The target is deoxyribodipyrimidine photo-lyase from Methylococcaceae.

Target sequence: MSKPRYRTSLFIFRRDLRLADNTALNAALQSTQRVLACFVFDPRQIEAHPYRSQPALQFMLESLNDLQTQCLAHGGRLYLFGERPEAVVEHLHRQQSIEAVFVNRDYTPFSRQRDRELELCCEKLGIGFHSHATCC

Starting minibinder sequence: HEDSEYYYLQNQPFKVLINILSLIIKTTKSKKVKKKAKKLKKEIKEKKKIPSENWEKEFQNYFNQVMELL

Folding the sequences together gives this model.
Amino acid sequence: MSKPRYRTSLFIFRRDLRLADNTALNAALQSTQRVLACFVFDPRQIEAHPYRSQPALQFMLESLNDLQTQCLAHGGRLYLFGERPEAVVEHLHRQQSIEAVFVNRDYTPFSRQRDRELELCCEKLGIGFHSHATCC
Amino acid sequence: HEDSEYYYLQNQPFKVLINILSLIIKTTKSKKVKKKAKKLKKEIKEKKKIPSENWEKEFQNYFNQVMELL
Repeated sequence: MSKPRYRTSLFIFRRDLRLADNTALNAALQSTQRVLACFVFDPRQIEAHPYRSQPALQFMLESLNDLQTQCLAHGGRLYLFGERPEAVVEHLHRQQSIEAVFVNRDYTPFSRQRDRELELCCEKLGIGFHSHATCC
Repeated sequence: HEDSEYYYLQNQPFKVLINILSLIIKTTKSKKVKKKAKKLKKEIKEKKKIPSENWEKEFQNYFNQVMELL
């Protein structure tokens, strides 16, 4: 059994609310002893796009509930955070010693700005930031 | 402080529900749903202030109530 690159990493679900064919999650699992999988509801940016309609919000909540069930079946859990992703990363770096953050790349202009801010946060803290392109 | 980390991980799920309810309040066209969402949001804010060993069950109960609004 090869030794993992990281002891603890954070994987952040965005619109990729699935375990199957999840490029960044697989990368985290292959390089990390313990992966914290989470979903972040940023109160300042929730309105940006996918949750504006009630059917879309309902679908998202159903997907999160199903995802939690799947995580539990694999011996893990889905963590939920209700503040800025940068604040979550700073807190977990301090308190849980996370060494890297993994995300699947999202191609909206809003998501590109958020990913740049998150990358800068990781650079400041000296932790890895891994953004994975996905095939359509 | 280890106790503050414990409360951070417990409180964040309730903060997510509060954020979702704020979105519902802002976007719903139903006056009835808006009123129910405001009441539920206030209730969760008060509950969040008190640490509980049963927080996962409480969270799931509130999560289900949010789902019922949709």

All structures and binding outcomes here are computational predictions, and none has been measured.

The first design is E5Y+Y8F+V16I, all in binder helix 1. E5 hydrogen-bonds to target H91 and Q96, Y8 packs against target F81 and H91 and hydrogen-bonds to E83, and V16 rests on target F41, L80 and F81. The combination is computed to be unfavorable, so the start remains the parent sequence. Y5 lies against target L92, Q95 and Q96 without the hydrogen bonds, F8 loses target E83, and I16 keeps the same partners. The lost polar contacts may contribute, though no substitution is tested alone.

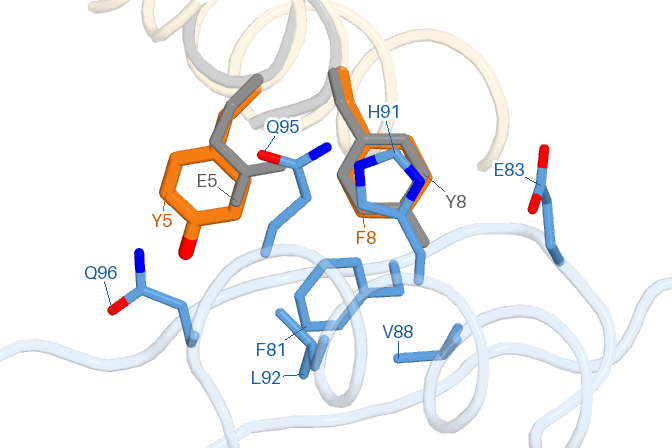
E5Y and Y8F near target F81, E83, H91 and Q96, with old side chains gray, new ones orange and target residues blue. Dashes in these pictures mark polar contacts in a single prediction; some don't hold up in repeat predictions, and the text doesn't count them.

In Y6E+L9F+M67K, the original Y6 has no stable partner, L9 touches target F81, and M67 in helix 3 lies against target L61 and E62. This design is computed to be favorable and becomes the parent sequence. F9 reaches target Y79, F81, L92 and Q96, K67 keeps target L61 and forms a salt bridge with E62, and E6 stays free. The ring probably covers the hydrophobic patch more fully than leucine, and the charge pair may also help.

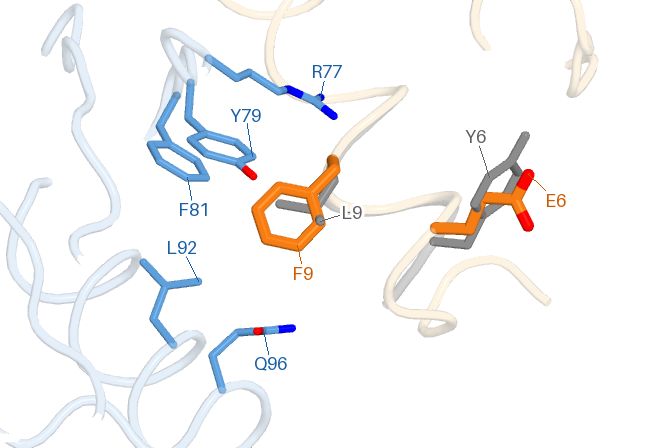
L9F and Y6E with target R77, Y79, F81, L92 and Q96.

Next comes F9I+Q12F+K15A+L70K. F9 covers the patch around target F81, Q12 hydrogen-bonds to target E83 and the G82 backbone, and K15 grazes that same loop. The binder's terminal L70 sits against target Q54, L57 and Q58. The result is computed to be strongly unfavorable. I9 retains only target Y79, F12 loses the hydrogen bonds, A15 is free, and K70 makes only glancing contact. Weakening both ends of the interface at once is a likely cause.

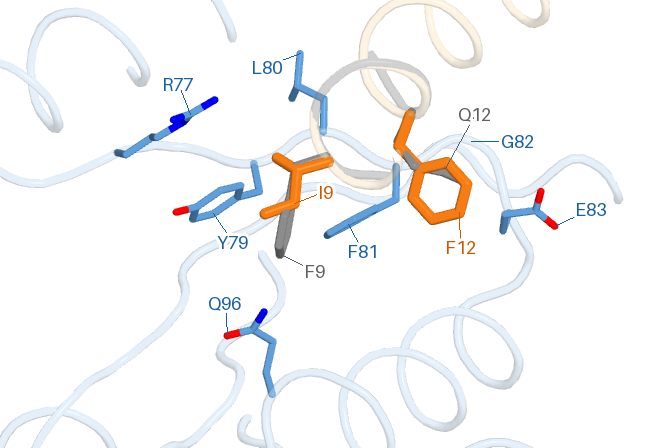
Q12F and F9I beside target Y79, F81, G82 and E83.

E5S+Y8L+P13L alters E5, bonded to target H91 and Q96, Y8, bonded to target E83, and P13, which rests on target L80. Together they are computed to be very unfavorable. S5 bonds only to target Q96, L8 leaves target F81 and E83 while touching H91 and Q95, and L13 keeps target L80. Binder F9 also loses target L92 and Q96, suggesting that the start of helix 1 seats less well.

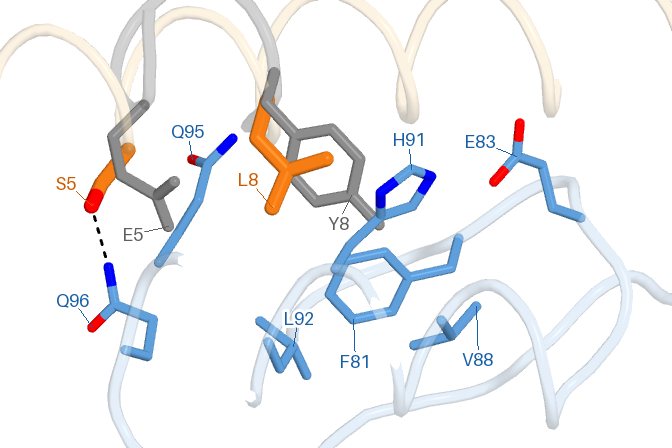
Y8L and E5S among target F81, E83, H91, Q95 and Q96.

Y8V+P13Y+T27I+L70H revisits Y8 on target F81, E83 and H91, P13 on target L80, and L70 on target Q54, L57 and Q58. It also changes T27, which brushes target P50. The design is computed to be about neutral, and the parent sequence stays. V8 keeps only target H91, and H70 disengages. However, Y13 packs against target Y79 and L80 and hydrogen-bonds to R77 and the L78 backbone, while I27 meets target R52 and Q54. Gains and losses plausibly cancel.

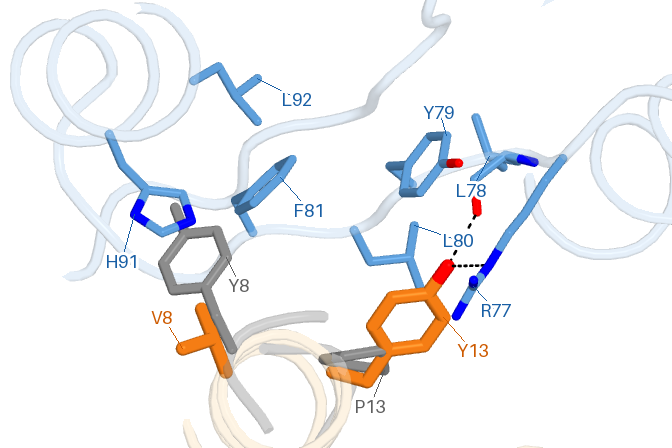
P13Y and Y8V with target R77, L78, Y79, L80 and H91.

In E5R+K26H+F63Y+V66R, E5 starts out bonded to target H91 and Q96, and K26 forms a salt bridge with target E47. In helix 3, F63 lies on target L61 and N65, and V66 skims target L61. This set is computed to be strongly unfavorable. No reliable binding pose emerges, so contacts cannot explain the result.

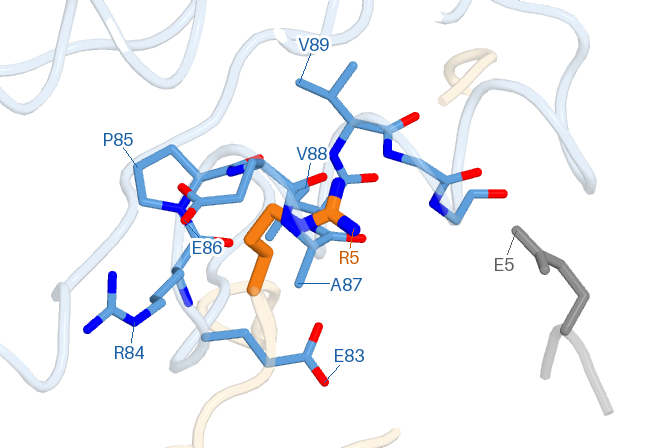
E5R, with the variant overlaid on the parent sequence's pose, near target E83, E90 and H91.

K15Q+V16L+F63L+K67R changes K15 near target G82, V16 on target F41, L80 and F81, F63 on target L61 and N65, and K67, paired with target E62. Its effect is computed to be roughly neutral, and it is not kept. Q15 settles against target G82 and L16 adds target F39, but L63 makes little contact, R67 lacks the salt bridge, and binder Q12 loses its bond to target E83. Extra packing in helix 1 may offset these losses.

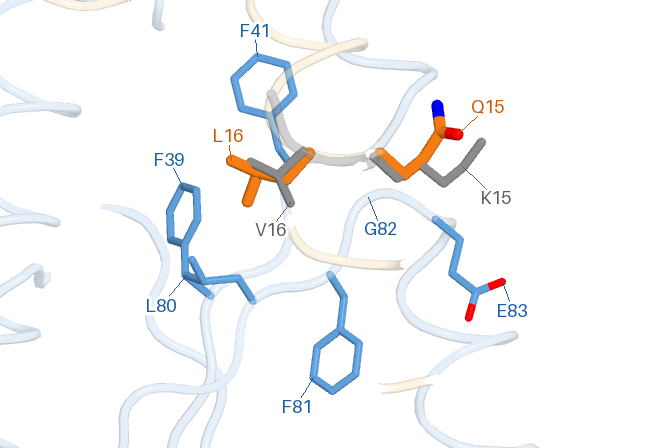
V16L and K15Q beside target F39, F41, L80, F81 and G82.

N19S+I20L+L23V+F63L centers on the later turns of helix 1. N19 hydrogen-bonds to the target G82 backbone, I20 contacts target F41, L57 and M60, and L23 contacts target I46 and L57. F63 lies on target L61 and N65. The design is computed to be unfavorable. S19 loses the bond, L20 touches target F41 and L61, V23 keeps only target I46, and L63 is free. Binder V16 also leaves target L80 and F81, so the middle of the helix probably fits less well.

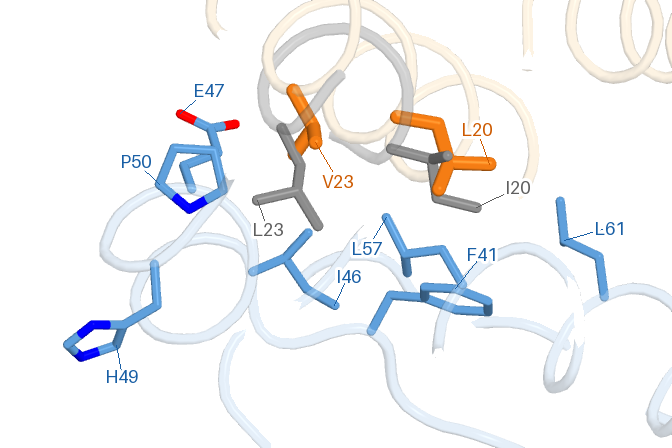
L23V and I20L with target F41, I46, L57 and L61.

In T27N+F59Q+L69E+L70V, the outgoing T27 and L69 only brush the target, F59 in helix 3 packs against target L80, and L70 contacts target Q54, L57 and Q58. The outcome is computed to be markedly unfavorable. Q59 loses target L80, V70 keeps its packing partners but loses a backbone hydrogen bond to target Q54, and N27 and E69 remain peripheral. Putting a polar amide where a ring covered a leucine is a plausible cost.

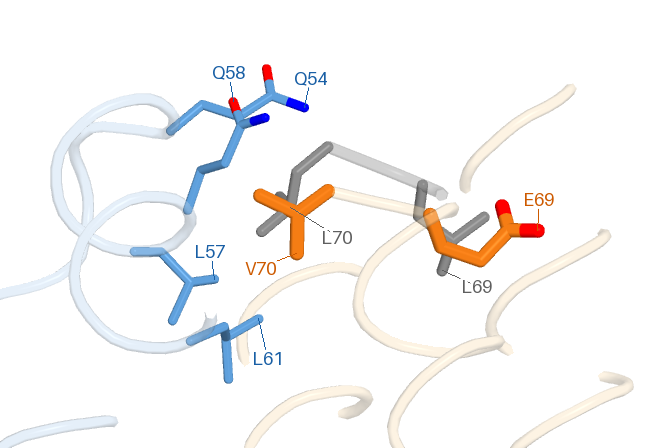
L70V and L69E near target Q54, L57, Q58 and L61.

K15Y+F59I+K67E+L70F replaces K15 near target G82, F59 on target L80, K67 opposite target E62, and L70 on target Q54, L57 and Q58. These substitutions are computed to be unfavorable. Y15 remains marginal and F70 adds target L61, but I59 makes no steady contact, and binder F63 trades target N65 for L80. Isoleucine may be too short to replace the ring, and E67 may be repelled by target E62.

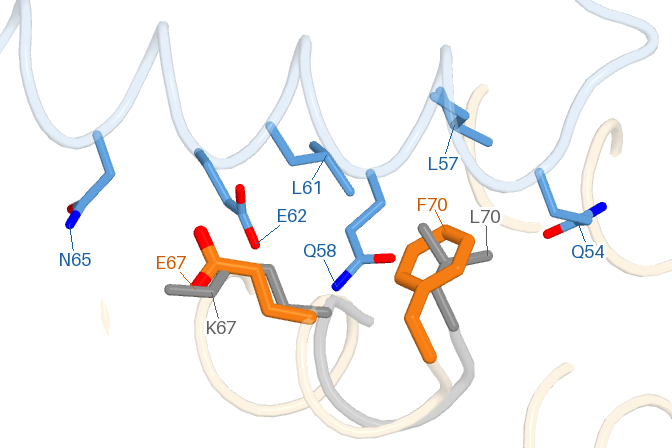
L70F and K67E alongside target Q54, L57, Q58, L61 and E62.

I20Y+F59I+L69Q+L70Q involves I20 on target F41, L57 and M60, F59 on target L80, and the two terminal leucines by target Q54. It is computed to be strongly unfavorable. The binder cannot be placed with confidence, so crowding by tyrosine and loss of hydrophobic contact are only possible explanations.

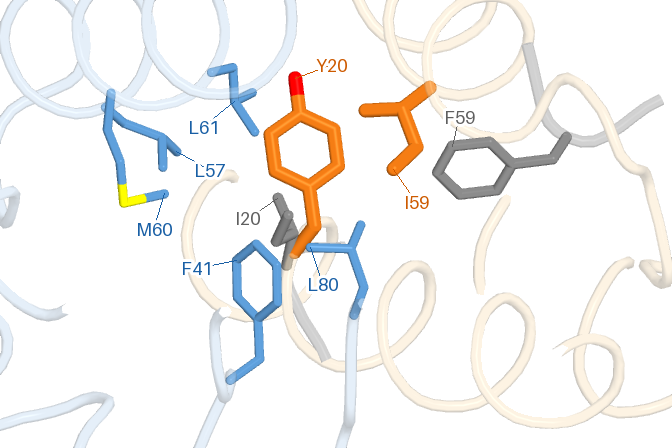
I20Y and F59I with target F41, L57, M60, L61 and L80.

In P13A+F14Y+I20S+E68D, P13 initially touches target L80 and I20 touches target F41, L57 and M60, while F14 and E68 have no steady partners. The combination is computed to be favorable and is carried forward in the parent sequence. A13 makes a backbone-to-backbone hydrogen bond with target L80, S20 touches only target L57, and Y14 and D68 stay free. Binder E6 gains a salt bridge with target R77, and binder T27 a hydrogen bond to target Q54. Alanine supplies the backbone NH that proline lacks, and the smaller residues may let helix 1 settle differently, but their contributions cannot be separated.

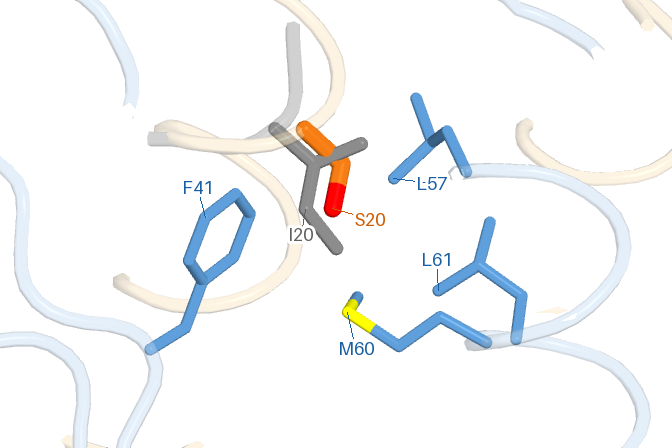
I20S facing target F41, L57, M60 and L61.

L23E+K26M+F63V acts on this new parent sequence, where L23 contacts target R52 and L57, K26 hydrogen-bonds to the target I46 backbone, and F63 contacts target L61 and N65. The change is computed to be essentially neutral and is not adopted. E23 keeps target L57, M26 lies against target I46 and P50, and V63 just grazes target N65. Binder A13 trades its bond to target L80 for packing, so that bond seems dispensable.

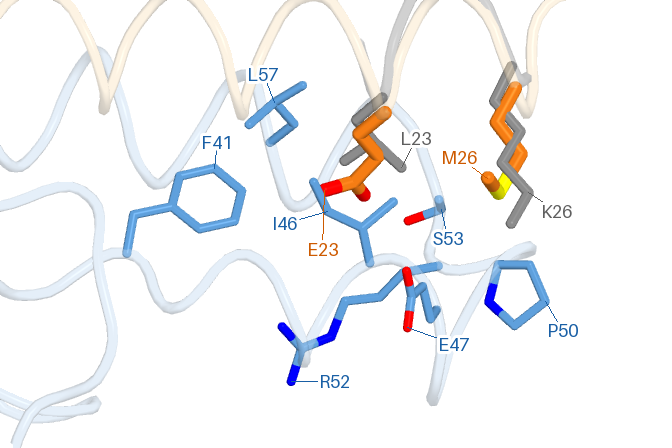
L23E and K26M near target I46, P50, R52 and L57.

Y8R+A13L+S20T+K26R runs along helix 1, where Y8 contacts target F81, E83 and H91, S20 touches target L57, and A13 and K26 bond to the backbones of target L80 and I46, respectively. This design is computed to be highly unfavorable. Its pose is too uncertain to reveal a cause. Both designs containing L13 fare badly, but both also replace Y8.

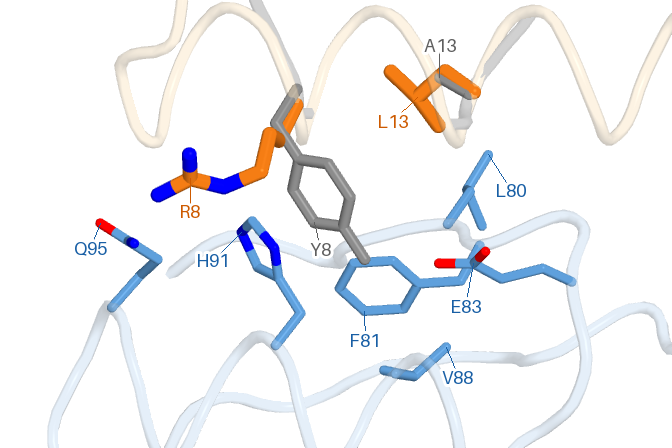
Y8R and A13L, overlaid on the parent sequence's pose, beside target L80, F81, E83 and H91.

With E5M+N61S+K67L, the residues replaced are E5, bonded to target H91 and Q96, N61, which has no steady contact, and K67, which now touches only target L61. The net effect is computed to be about neutral, leaving the parent sequence unchanged. M5 packs against target Q95 and Q96, L67 keeps target L61, and S61 is free. Packing can apparently stand in for the hydrogen bonds at position 5 in this setting.

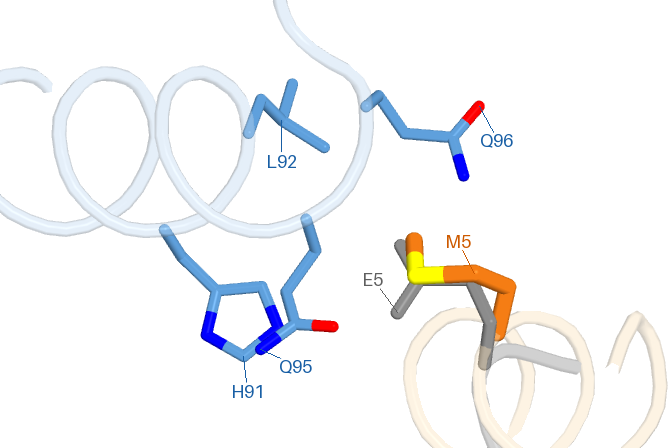
E5M beside target H91, L92, Q95 and Q96.

E5Q+N19T+F63N changes E5, bonded to target H91 and Q96, N19, now bonded to the backbones of target F41 and G82, and F63 on target L61 and N65. It is computed to be unfavorable. Q5 keeps the bond to target H91, and N63 hydrogen-bonds to target N65 and the L61 backbone. T19 touches target F41 and P43 but loses both backbone bonds. Like serine, threonine probably lacks the reach of the asparagine amide.

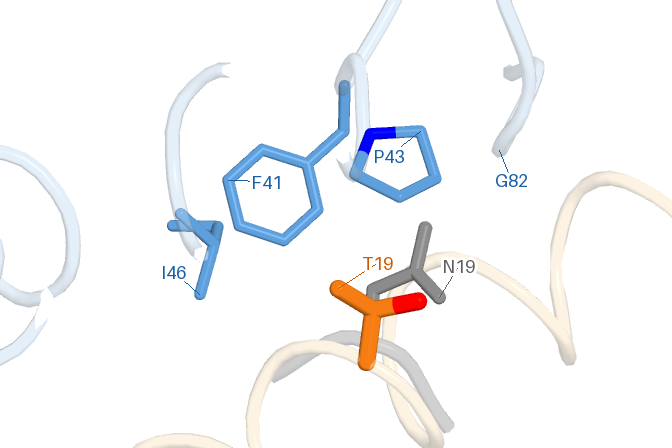
N19T with target F41, P43, I46 and G82.

The best design overall carries Y6E+L9F+P13A+F14Y+I20S+M67K+E68D. It is computed to be favorable relative to the start, and its interface is predicted with confidence.

Final sequence: HEDSEEYYFQNQAYKVLINSLSLIIKTTKSKKVKKKAKKLKKEIKEKKKIPSENWEKEFQNYFNQVKDLL

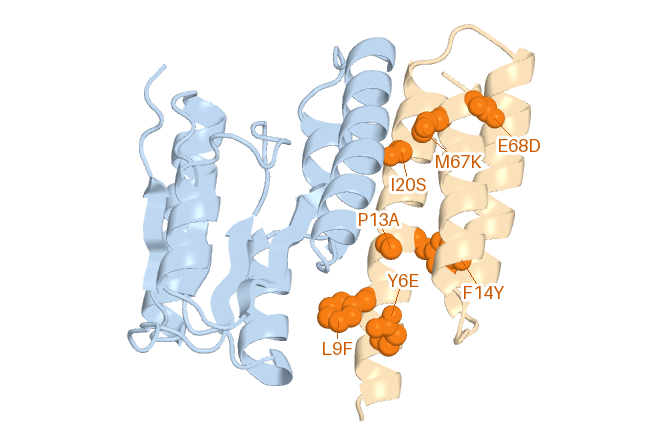
The whole final complex, with the target pale blue, the binder pale orange and side chains that differ from the start as orange spheres.

The predictions favor a binder whose helix 1 covers the target's Y79–F81 strand and neighboring F41, with an aromatic ring at position 9 and an aliphatic side chain at 16. Around that hydrophobic center they favor amides at 12 and 19, which bond to the target backbone, and tyrosine at 8, which combines packing with a bond to target E83. Alanine at 13 and serine at 20 do well together, although tyrosine at 13 is also accommodated. In helix 3, the preferred residues are phenylalanine at 59 against target L80 and, just beyond the helix, leucine at 70 against target Q54, L57 and Q58.

Binder positions 5, 15, 23, 26, 63 and 67 each accept some variation. The predictions argue against shortening N19, removing the ring at 9 or 59, losing the amide at 12, or placing an acid at 67 opposite target E62. Leucine at 13 and leucine, tyrosine or threonine at 20 likewise appear only in unfavorable designs. Because every design combines several substitutions, each of these preferences is an inference.